Designing a minibinder against a Streptomyces DSBA oxidoreductase

Target sequence: MNDATASPSAPARPPHPVLDVWCELQCPDCHAALDDLRALRERYGDRLDIRLRHFPLAKHKHAYAAAQAAEEAAEQGQGWPYTEAVLARTEELAKGGEKVLLEVAAELGLDAEEMDTALIDGRHLLIVDADQAEGKAIGVTGTPTYVIGGERLDGGKSQEGLRARIEEIADRLLAGAE

Starting binder, 70 residues: MTKKEYKEVMRKILNVLFQNVGPSSLYLDLLSSDFDTYDDLIEVIKELAKEYGISEEVKEELIEEVKEAQ

Predicted starting complex, target first:
């Protein structure tokens, strides 16, 4: 049975709106979206459930390792801080690979030795594959791709106006949830 | 193989599999396989590549990475 966090005497609080972001941590376009991702997280806080969905691109040598690292960082409680830190260093990742992934983990106080093991032992592979498969099934062809309120927004060609559109949809969903 | 050599070669194998669309199940089976030498690893790769229907190009790339790690 559920714990005591629910409010049984009032209507159940509607779930927070979800923003799914199909993202690839070596991708230059995802790097370019970093400021928008930070702004969305700052503006909405917990009122918008921003979810990293993995979409490793085969042309980027370290994409799968970075996706696994982000999952491990999330398991250690710092998924978004880690993801943002790696996205800020995409050129370094492209050149340095797993060394950069472990350096970022150490800088954030994560267990980098455990992450090193996680990059080899396959514990996150199926989660990454499932995200990629779902992205393909809904028409994701590049990164970043945003899904909110049933609308898919393709950021791989242009970031212009995307944050404003996301905010418009999020605000609408939040107003309806009241 | 030493633990260091094992980790290095497995990272290279994993990179090839994901860059060339190898199945995650193949890698998980490789992790559970017994091998003590680079030659044993090559034979396991050949066996798994056949089982999973991996293209000859990807199979040869995997084998080349193991040979280069020696």
């Amino acid at each position: 049975m559920n714990d005591a966090t629910a409010s049984p005497s009032a209507p159940a609080r509607p779930p927070h709106p979800v923003l799914d972001v199909w993202c690839e941590l070596q991708c230059p376009d995802c790097h370019a979206a970093l400021d928008d991702l930070r702004a969305l997280r700052e503006r909405y806080g917990d009122r918008l459930d921003i979810r990293l969905r993995h979409f490793p691109l085969a042309k980027h040598k370290h994409a799968y390792a970075a996706a696994q690292a982000a999952e491990e960082a999330a398991e250690q409680g710092q998924g978004w801080p880690y993801t943002e830190a790696v996205l800020a260093r995409t050129e370094e990742l492209a050149k340095g690979g797993e060394k950069v992934l472990l350096e970022v983990a150490a800088e954030l106080g994560l267990d980098a030795e455990e992450m090193d093991t996680a990059l080899i032992d396959g514990r996150h592979l199926l989660i990454v594959d499932a995200d990629q498969a779902e992205g393909k099934a809904i028409g994701v062809t590049g990164t970043p791709t945003y899904v909110i309120g049933g609308e898919r927004l393709d950021g791989g060609k242009s970031q212009e106006g995307l944050r404003a559109r996301i905010e418009e949809i999020a605000d609408r969903l939040l107003a309806g949830a009241e | 193989m030493t633990k260091k050599e094992y980790k290095e070669v497995m990272r290279k194998i994993l990179n090839v599999l994901f860059q060339n669309v190898g199945p995650s199940s193949l890698y998980l089976d490789l992790l559970s396989s017994d091998f003590d030498t680079y030659d044993d690893l090559i034979e396991v790769i050949k066996e798994l590549a056949k089982e999973y229907g991996i293209s000859e190009e990807v199979k040869e790339e995997l084998i080349e990475e193991v040979k280069e790690a020696q």

The site on the target was mostly helical. It combined the nonpolar side chains of Ile120, Leu125 and Leu126 and the ring of Tyr64 with acidic residues, including Glu98, Asp116 and Asp129. The binder faced it with helices 1 and 2. All structures and binding effects here, however plausible, were computed rather than measured. Each variant was made from the working design, the best so far, and compared with it.

1. Binder serine 24, in helix 2, was changed to methionine. The serine had touched target Leu125 and hydrogen-bonded to Asp129. The change was predicted to make the binder less potent. Met24 lay against Leu125, Leu126 and Asp129 but could not replace the hydrogen bond. Binder Tyr27 and Leu31 also lost contacts, suggesting that the helix sat less well.

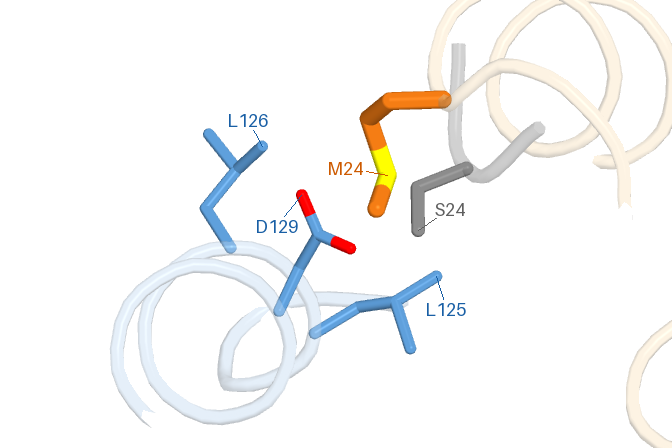
Serine 24 to methionine near target Leu125, Leu126 and Asp129, with the old side chain gray, the new one orange and target residues blue. Dashes in these pictures mark polar contacts in a single prediction; a bond that most other predictions lack is treated as absent in the text.

2. Binder arginine 11 went to lysine, phenylalanine 18 to tyrosine, glutamine 19 to threonine and tyrosine 27 to phenylalanine. Their target partners had included Glu98 and Asp116 for Arg11, Tyr64 and Leu125 for Phe18, Lys61 for Gln19, and Ile120 and Leu125 for Tyr27. The computed call was that binding went down. Lys11 lost the salt bridge to Asp116, and Phe27, lacking a hydroxyl, lost a hydrogen bond to the Ile120 backbone. Either loss could have mattered, but neither was isolated.

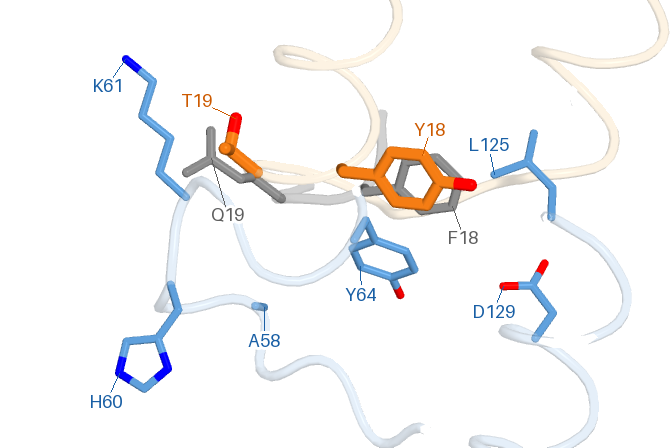
Phenylalanine 18 to tyrosine and glutamine 19 to threonine, near target Lys61, Tyr64 and Leu125.

3. Binder phenylalanine 18, in helix 1 against target Tyr64 and Leu125, became methionine. Checked in silico, this looked like an upgrade, and it became the working design. Met18 touched only Tyr64, so added contact did not explain the gain. Perhaps the flexible chain fitted more easily than a rigid ring.

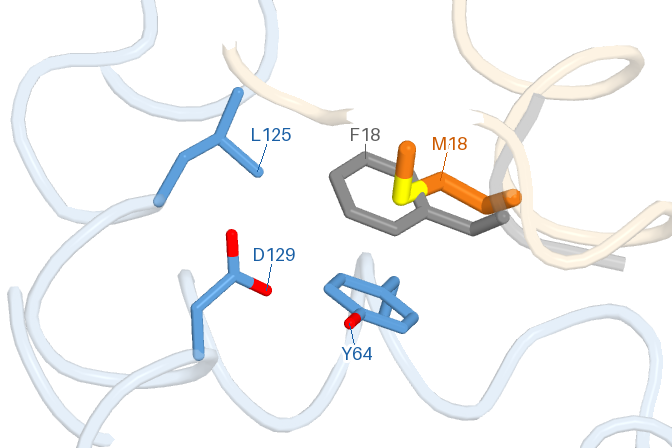
Phenylalanine 18 to methionine, near target Tyr64, Leu125 and Asp129.

4. Binder leucine 28, in helix 2 and now resting on target Gly122 and Leu126, became phenylalanine. With this change, binding was expected to fall. The ring also reached Leu125, but binder Leu14 lost its contact there, so the extra bulk may have disturbed neighboring packing.

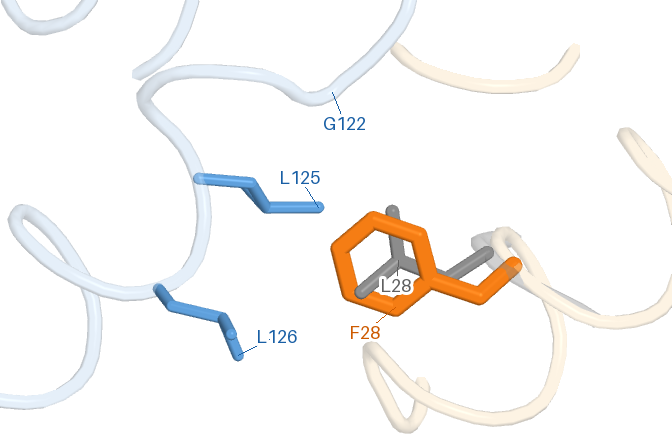
Leucine 28 to phenylalanine, near target Gly122, Leu125 and Leu126.

5. Binder lysine 7 went to glutamate, leucine 14 to methionine, serine 24 to tryptophan and tyrosine 27 to phenylalanine. Lys7 had paired with target Asp116, Leu14 had touched Leu125, and Ser24 and Tyr27 had hydrogen-bonded to Asp129 and the Ile120 backbone. The variant was predicted to be far less potent. No reliable bound arrangement emerged. Charge repulsion and the missing hydroxyls were plausible causes but could not be separated.

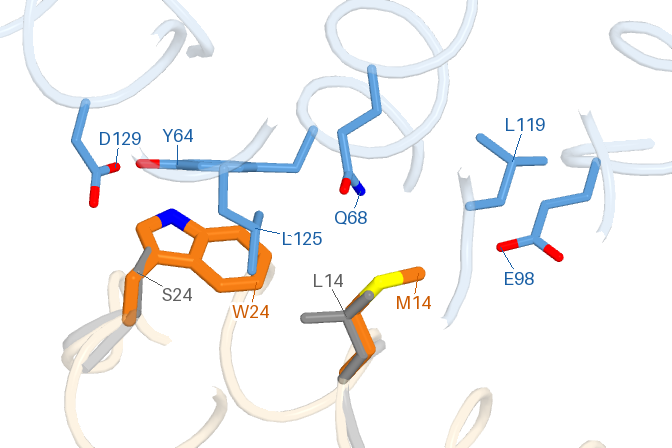
Serine 24 to tryptophan and leucine 14 to methionine, overlaid on the earlier design's pose near target Glu98, Leu125 and Asp129.

6. Binder lysine 7 went to leucine, glutamine 19 to glutamate, serine 24 to lysine and tyrosine 27 to glutamate. The old residues had engaged target Asp116, Lys61, Asp129 and Ile120, respectively. Here the call was a steep drop in predicted binding. Again the binder could not be placed with confidence. Removing a positive charge near Asp116 and putting an acid beside nonpolar Ile120 may both have contributed.

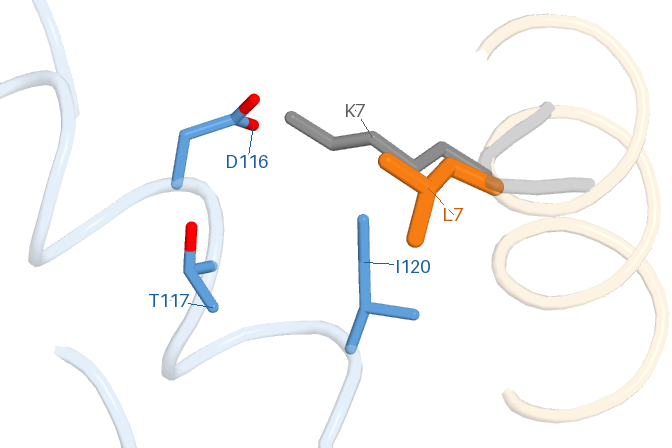
Lysine 7 to leucine, overlaid on the earlier design's pose near target Asp116, Thr117 and Ile120.

7. Binder methionine 10, in helix 1 and only grazing target Ile120, became phenylalanine. In silico, this looked like a downgrade. The ring made no closer contact, and binder Leu14 came away from target Leu125, possibly because the bulk altered local packing.

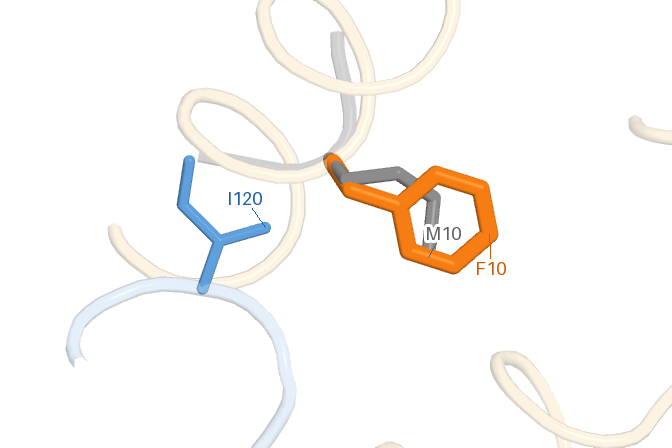
Methionine 10 to phenylalanine, near target Ile120.

8. Binder leucine 14, in helix 1 against target Leu125, became arginine. Binding was expected to stay about flat, and the change was not kept. Arg14 formed a salt bridge with Glu98 and a hydrogen bond to the Leu119 backbone. These gains may have just offset the lost hydrophobic packing.

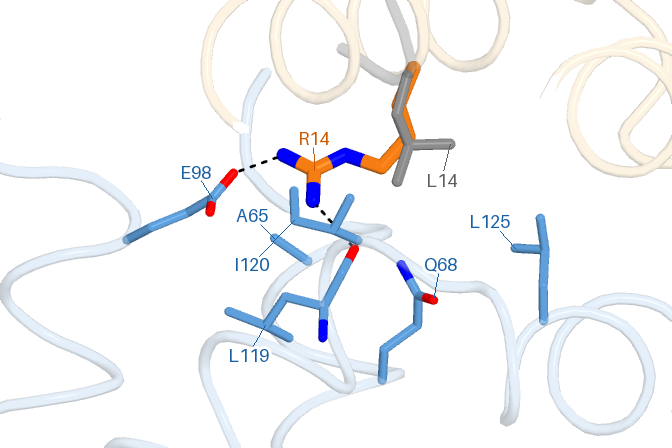
Leucine 14 to arginine, near target Glu98, Leu119 and Leu125.

9. Binder serine 24, the hydrogen-bond partner of target Asp129, became leucine. The prediction was a far less potent binder. Leu24 touched Leu125 but not Asp129, and binder Leu28 lost contact with Gly122. As with methionine, leaving the carboxylate without its donor probably hurt, though the contacts did not explain why leucine cost more.

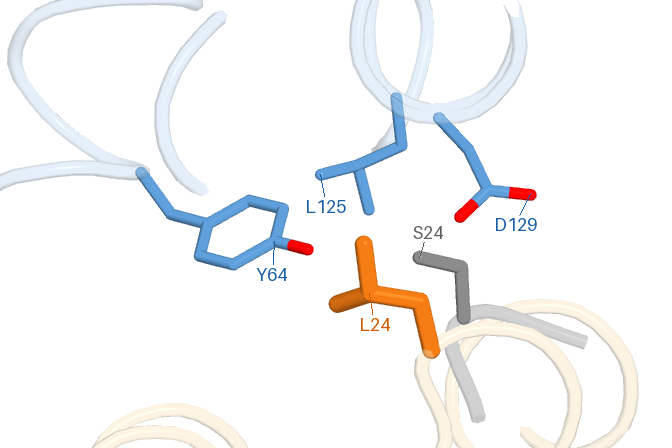
Serine 24 to leucine, near target Tyr64, Leu125 and Asp129.

10. Binder lysine 7 and leucine 14 both went to arginine, serine 24 to threonine and leucine 31 to valine. Lys7 had touched target Asp116 and Ile120, Leu14 had touched Leu125, Ser24 had met Leu125 and Asp129, and Leu31 had rested on Asp121. The computed call was that binding rose sharply, and all four changes entered the working design. Arg7 kept the lysine's partners and added a salt bridge to Glu113 and a hydrogen bond to Thr117, as suits a broad guanidinium group. Arg14 again reached Glu98 and Leu119. Thr24 kept the hydrogen bond to Asp129 while packing against it, and Val31 stayed on Asp121. The credit belonged to the set, since Arg14 alone had been neutral and the others were not tried singly.

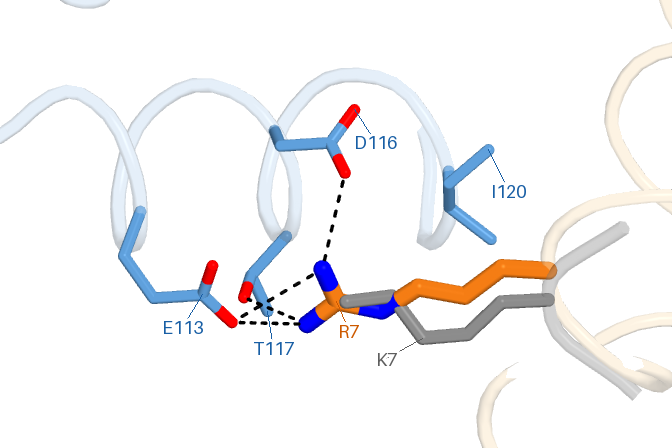
Lysine 7 to arginine, near target Glu113, Asp116, Thr117 and Ile120.

11. Binder glutamine 19, in helix 1 and by now only brushing target Lys61, became glutamate. In silico, this looked like a wash, and the glutamine stayed. Glu19 was just as loosely engaged, so the opposite charges apparently gained little.

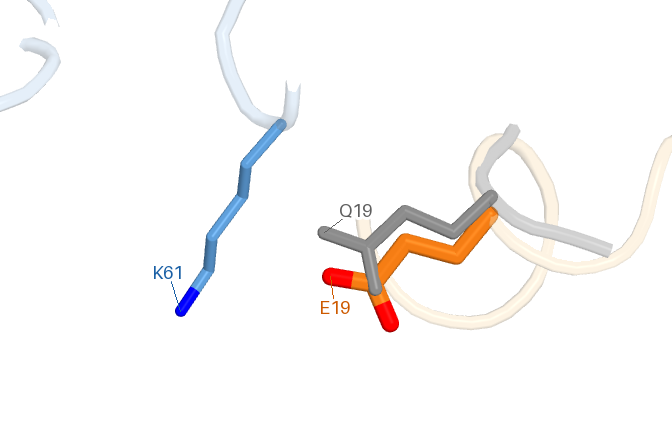
Glutamine 19 to glutamate, near target Lys61.

12. Binder arginine 7, which had linked target Glu113, Asp116 and Thr117 while lying on Ile120, became glutamate. With this change, binding was expected to go down. Only a faint contact with Ile120 remained. The acidic patch probably repelled the new carboxylate, in keeping with a preference for positive charge here.

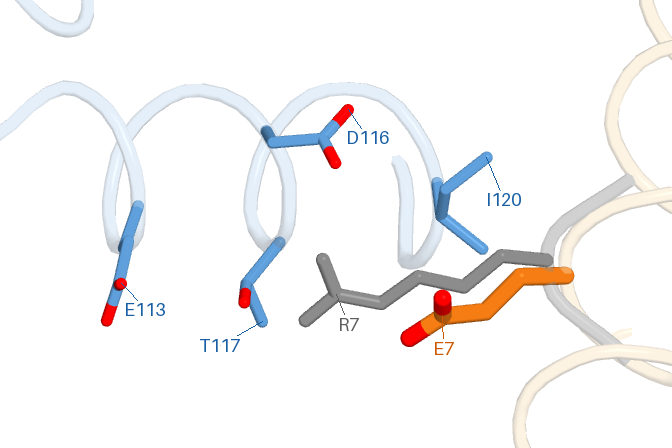
Arginine 7 to glutamate, near target Glu113, Asp116, Thr117 and Ile120.

13. Binder tyrosine 6 went to histidine, arginine 7 to lysine, and threonine 24 and tyrosine 27 both to isoleucine. Tyr6 had skimmed target Ile120, Arg7 had paired with Glu113 and Asp116, and Thr24 and Tyr27 had hydrogen-bonded to Asp129 and the Ile120 backbone. The variant was predicted to be much less potent. His6 made no lasting contact, Lys7 lacked the salt bridges, and the isoleucines packed on Leu125 without those hydrogen bonds. The polar losses together were the likely cause.

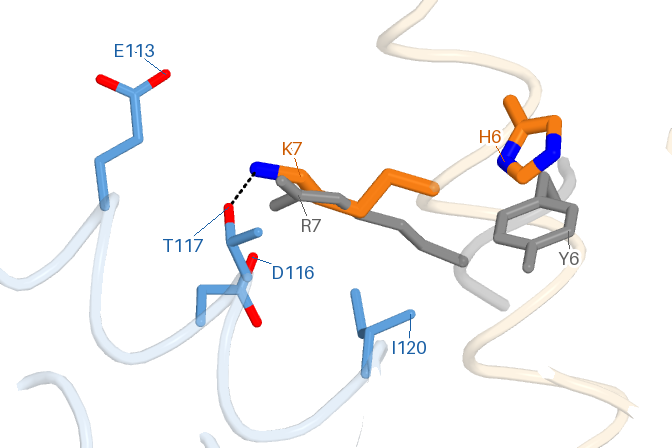
Arginine 7 to lysine and tyrosine 6 to histidine, near target Glu113, Asp116, Thr117 and Ile120.

14. Binder lysine 3 and arginine 14 went to histidine, and arginine 11 and threonine 24 to asparagine. The basic residues had formed salt bridges with target Glu113, Glu98 and Asp116, and Thr24 had bonded to Asp129. The call was a large fall in computed binding. No trustworthy complex was obtained. Shorter, largely uncharged side chains probably served the acidic surface poorly, though no single change could be blamed.

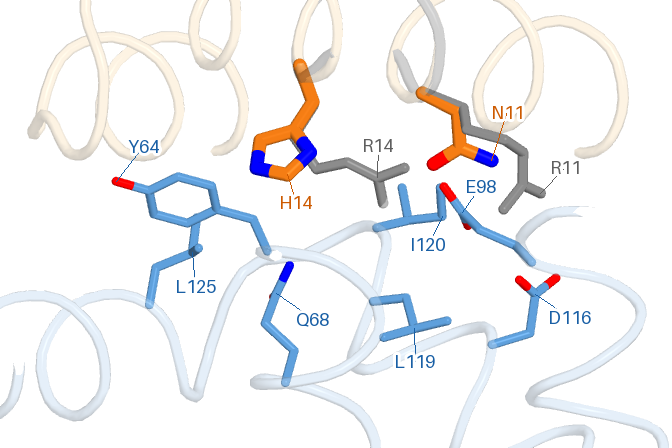
Arginine 14 to histidine and arginine 11 to asparagine, overlaid on the earlier design's pose near target Glu98, Asp116 and Leu119.

15. Binder serine 25, in helix 2 with no persistent target partner, became leucine. In silico, this looked like a major downgrade. Leu25 only grazed target Leu126, which did not account for so large a loss.

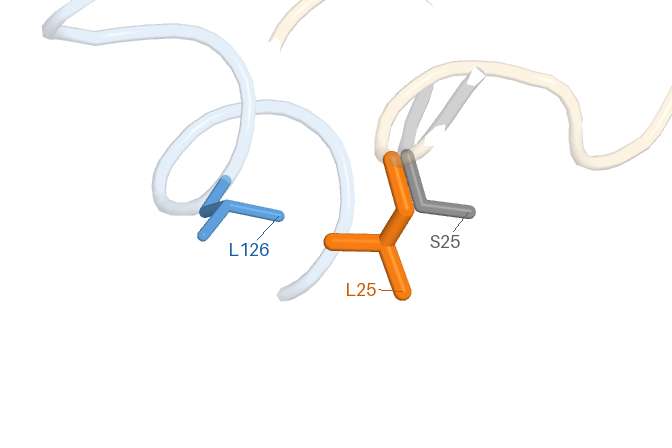
Serine 25 to leucine, near target Leu126.

16. Binder glutamine 19, in marginal contact with target Lys61, became histidine. Binding was expected to stay roughly level, and the change was not kept. His19 had no stable partner, again suggesting a peripheral position.

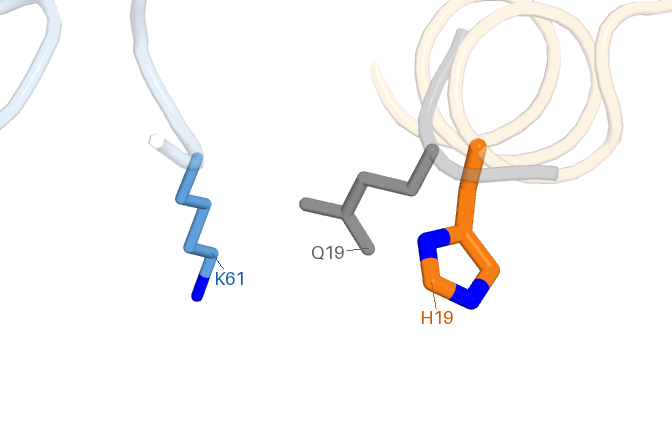
Glutamine 19 to histidine, near target Lys61.

The best design overall was variant 10, which carried Met18 along with Arg7, Arg14, Thr24 and Val31. It had a confidently modelled interface and was predicted to bind far better than the start.

Final binder: MTKKEYREVMRKIRNVLMQNVGPTSLYLDLVSSDFDTYDDLIEVIKELAKEYGISEEVKEELIEEVKEAQ

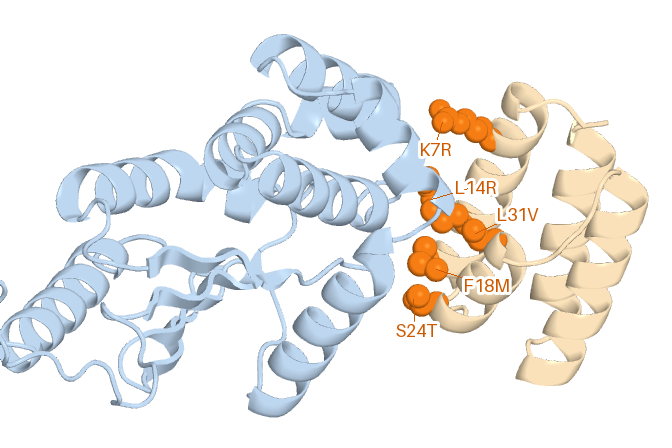
The whole final complex, with the target pale blue, the binder pale orange and side chains that differ from the start as orange spheres.

On binder helix 1, the predictions favored long, positive side chains: Lys3 and Arg7 toward target Glu113, Arg7 and Arg11 toward Asp116, and Arg11 and Arg14 toward Glu98, although leucine alone had done about as well at 14. Methionine was preferred to phenylalanine at binder position 18, against target Tyr64.

On helix 2, they favored a small hydroxyl-bearing residue at 24 for target Asp129, and aliphatic residues at 28 and 31 against Leu126 and Asp121. Binder Tyr27 offered both packing and a hydrogen bond to the target's Ile120 backbone, though it was never changed alone. Position 19 tolerated glutamate or histidine. The predictions argued against an acid at binder position 7, phenylalanine at 10 or 28, leucine at 25, and nonpolar replacements for the hydroxyl-bearing residue at 24.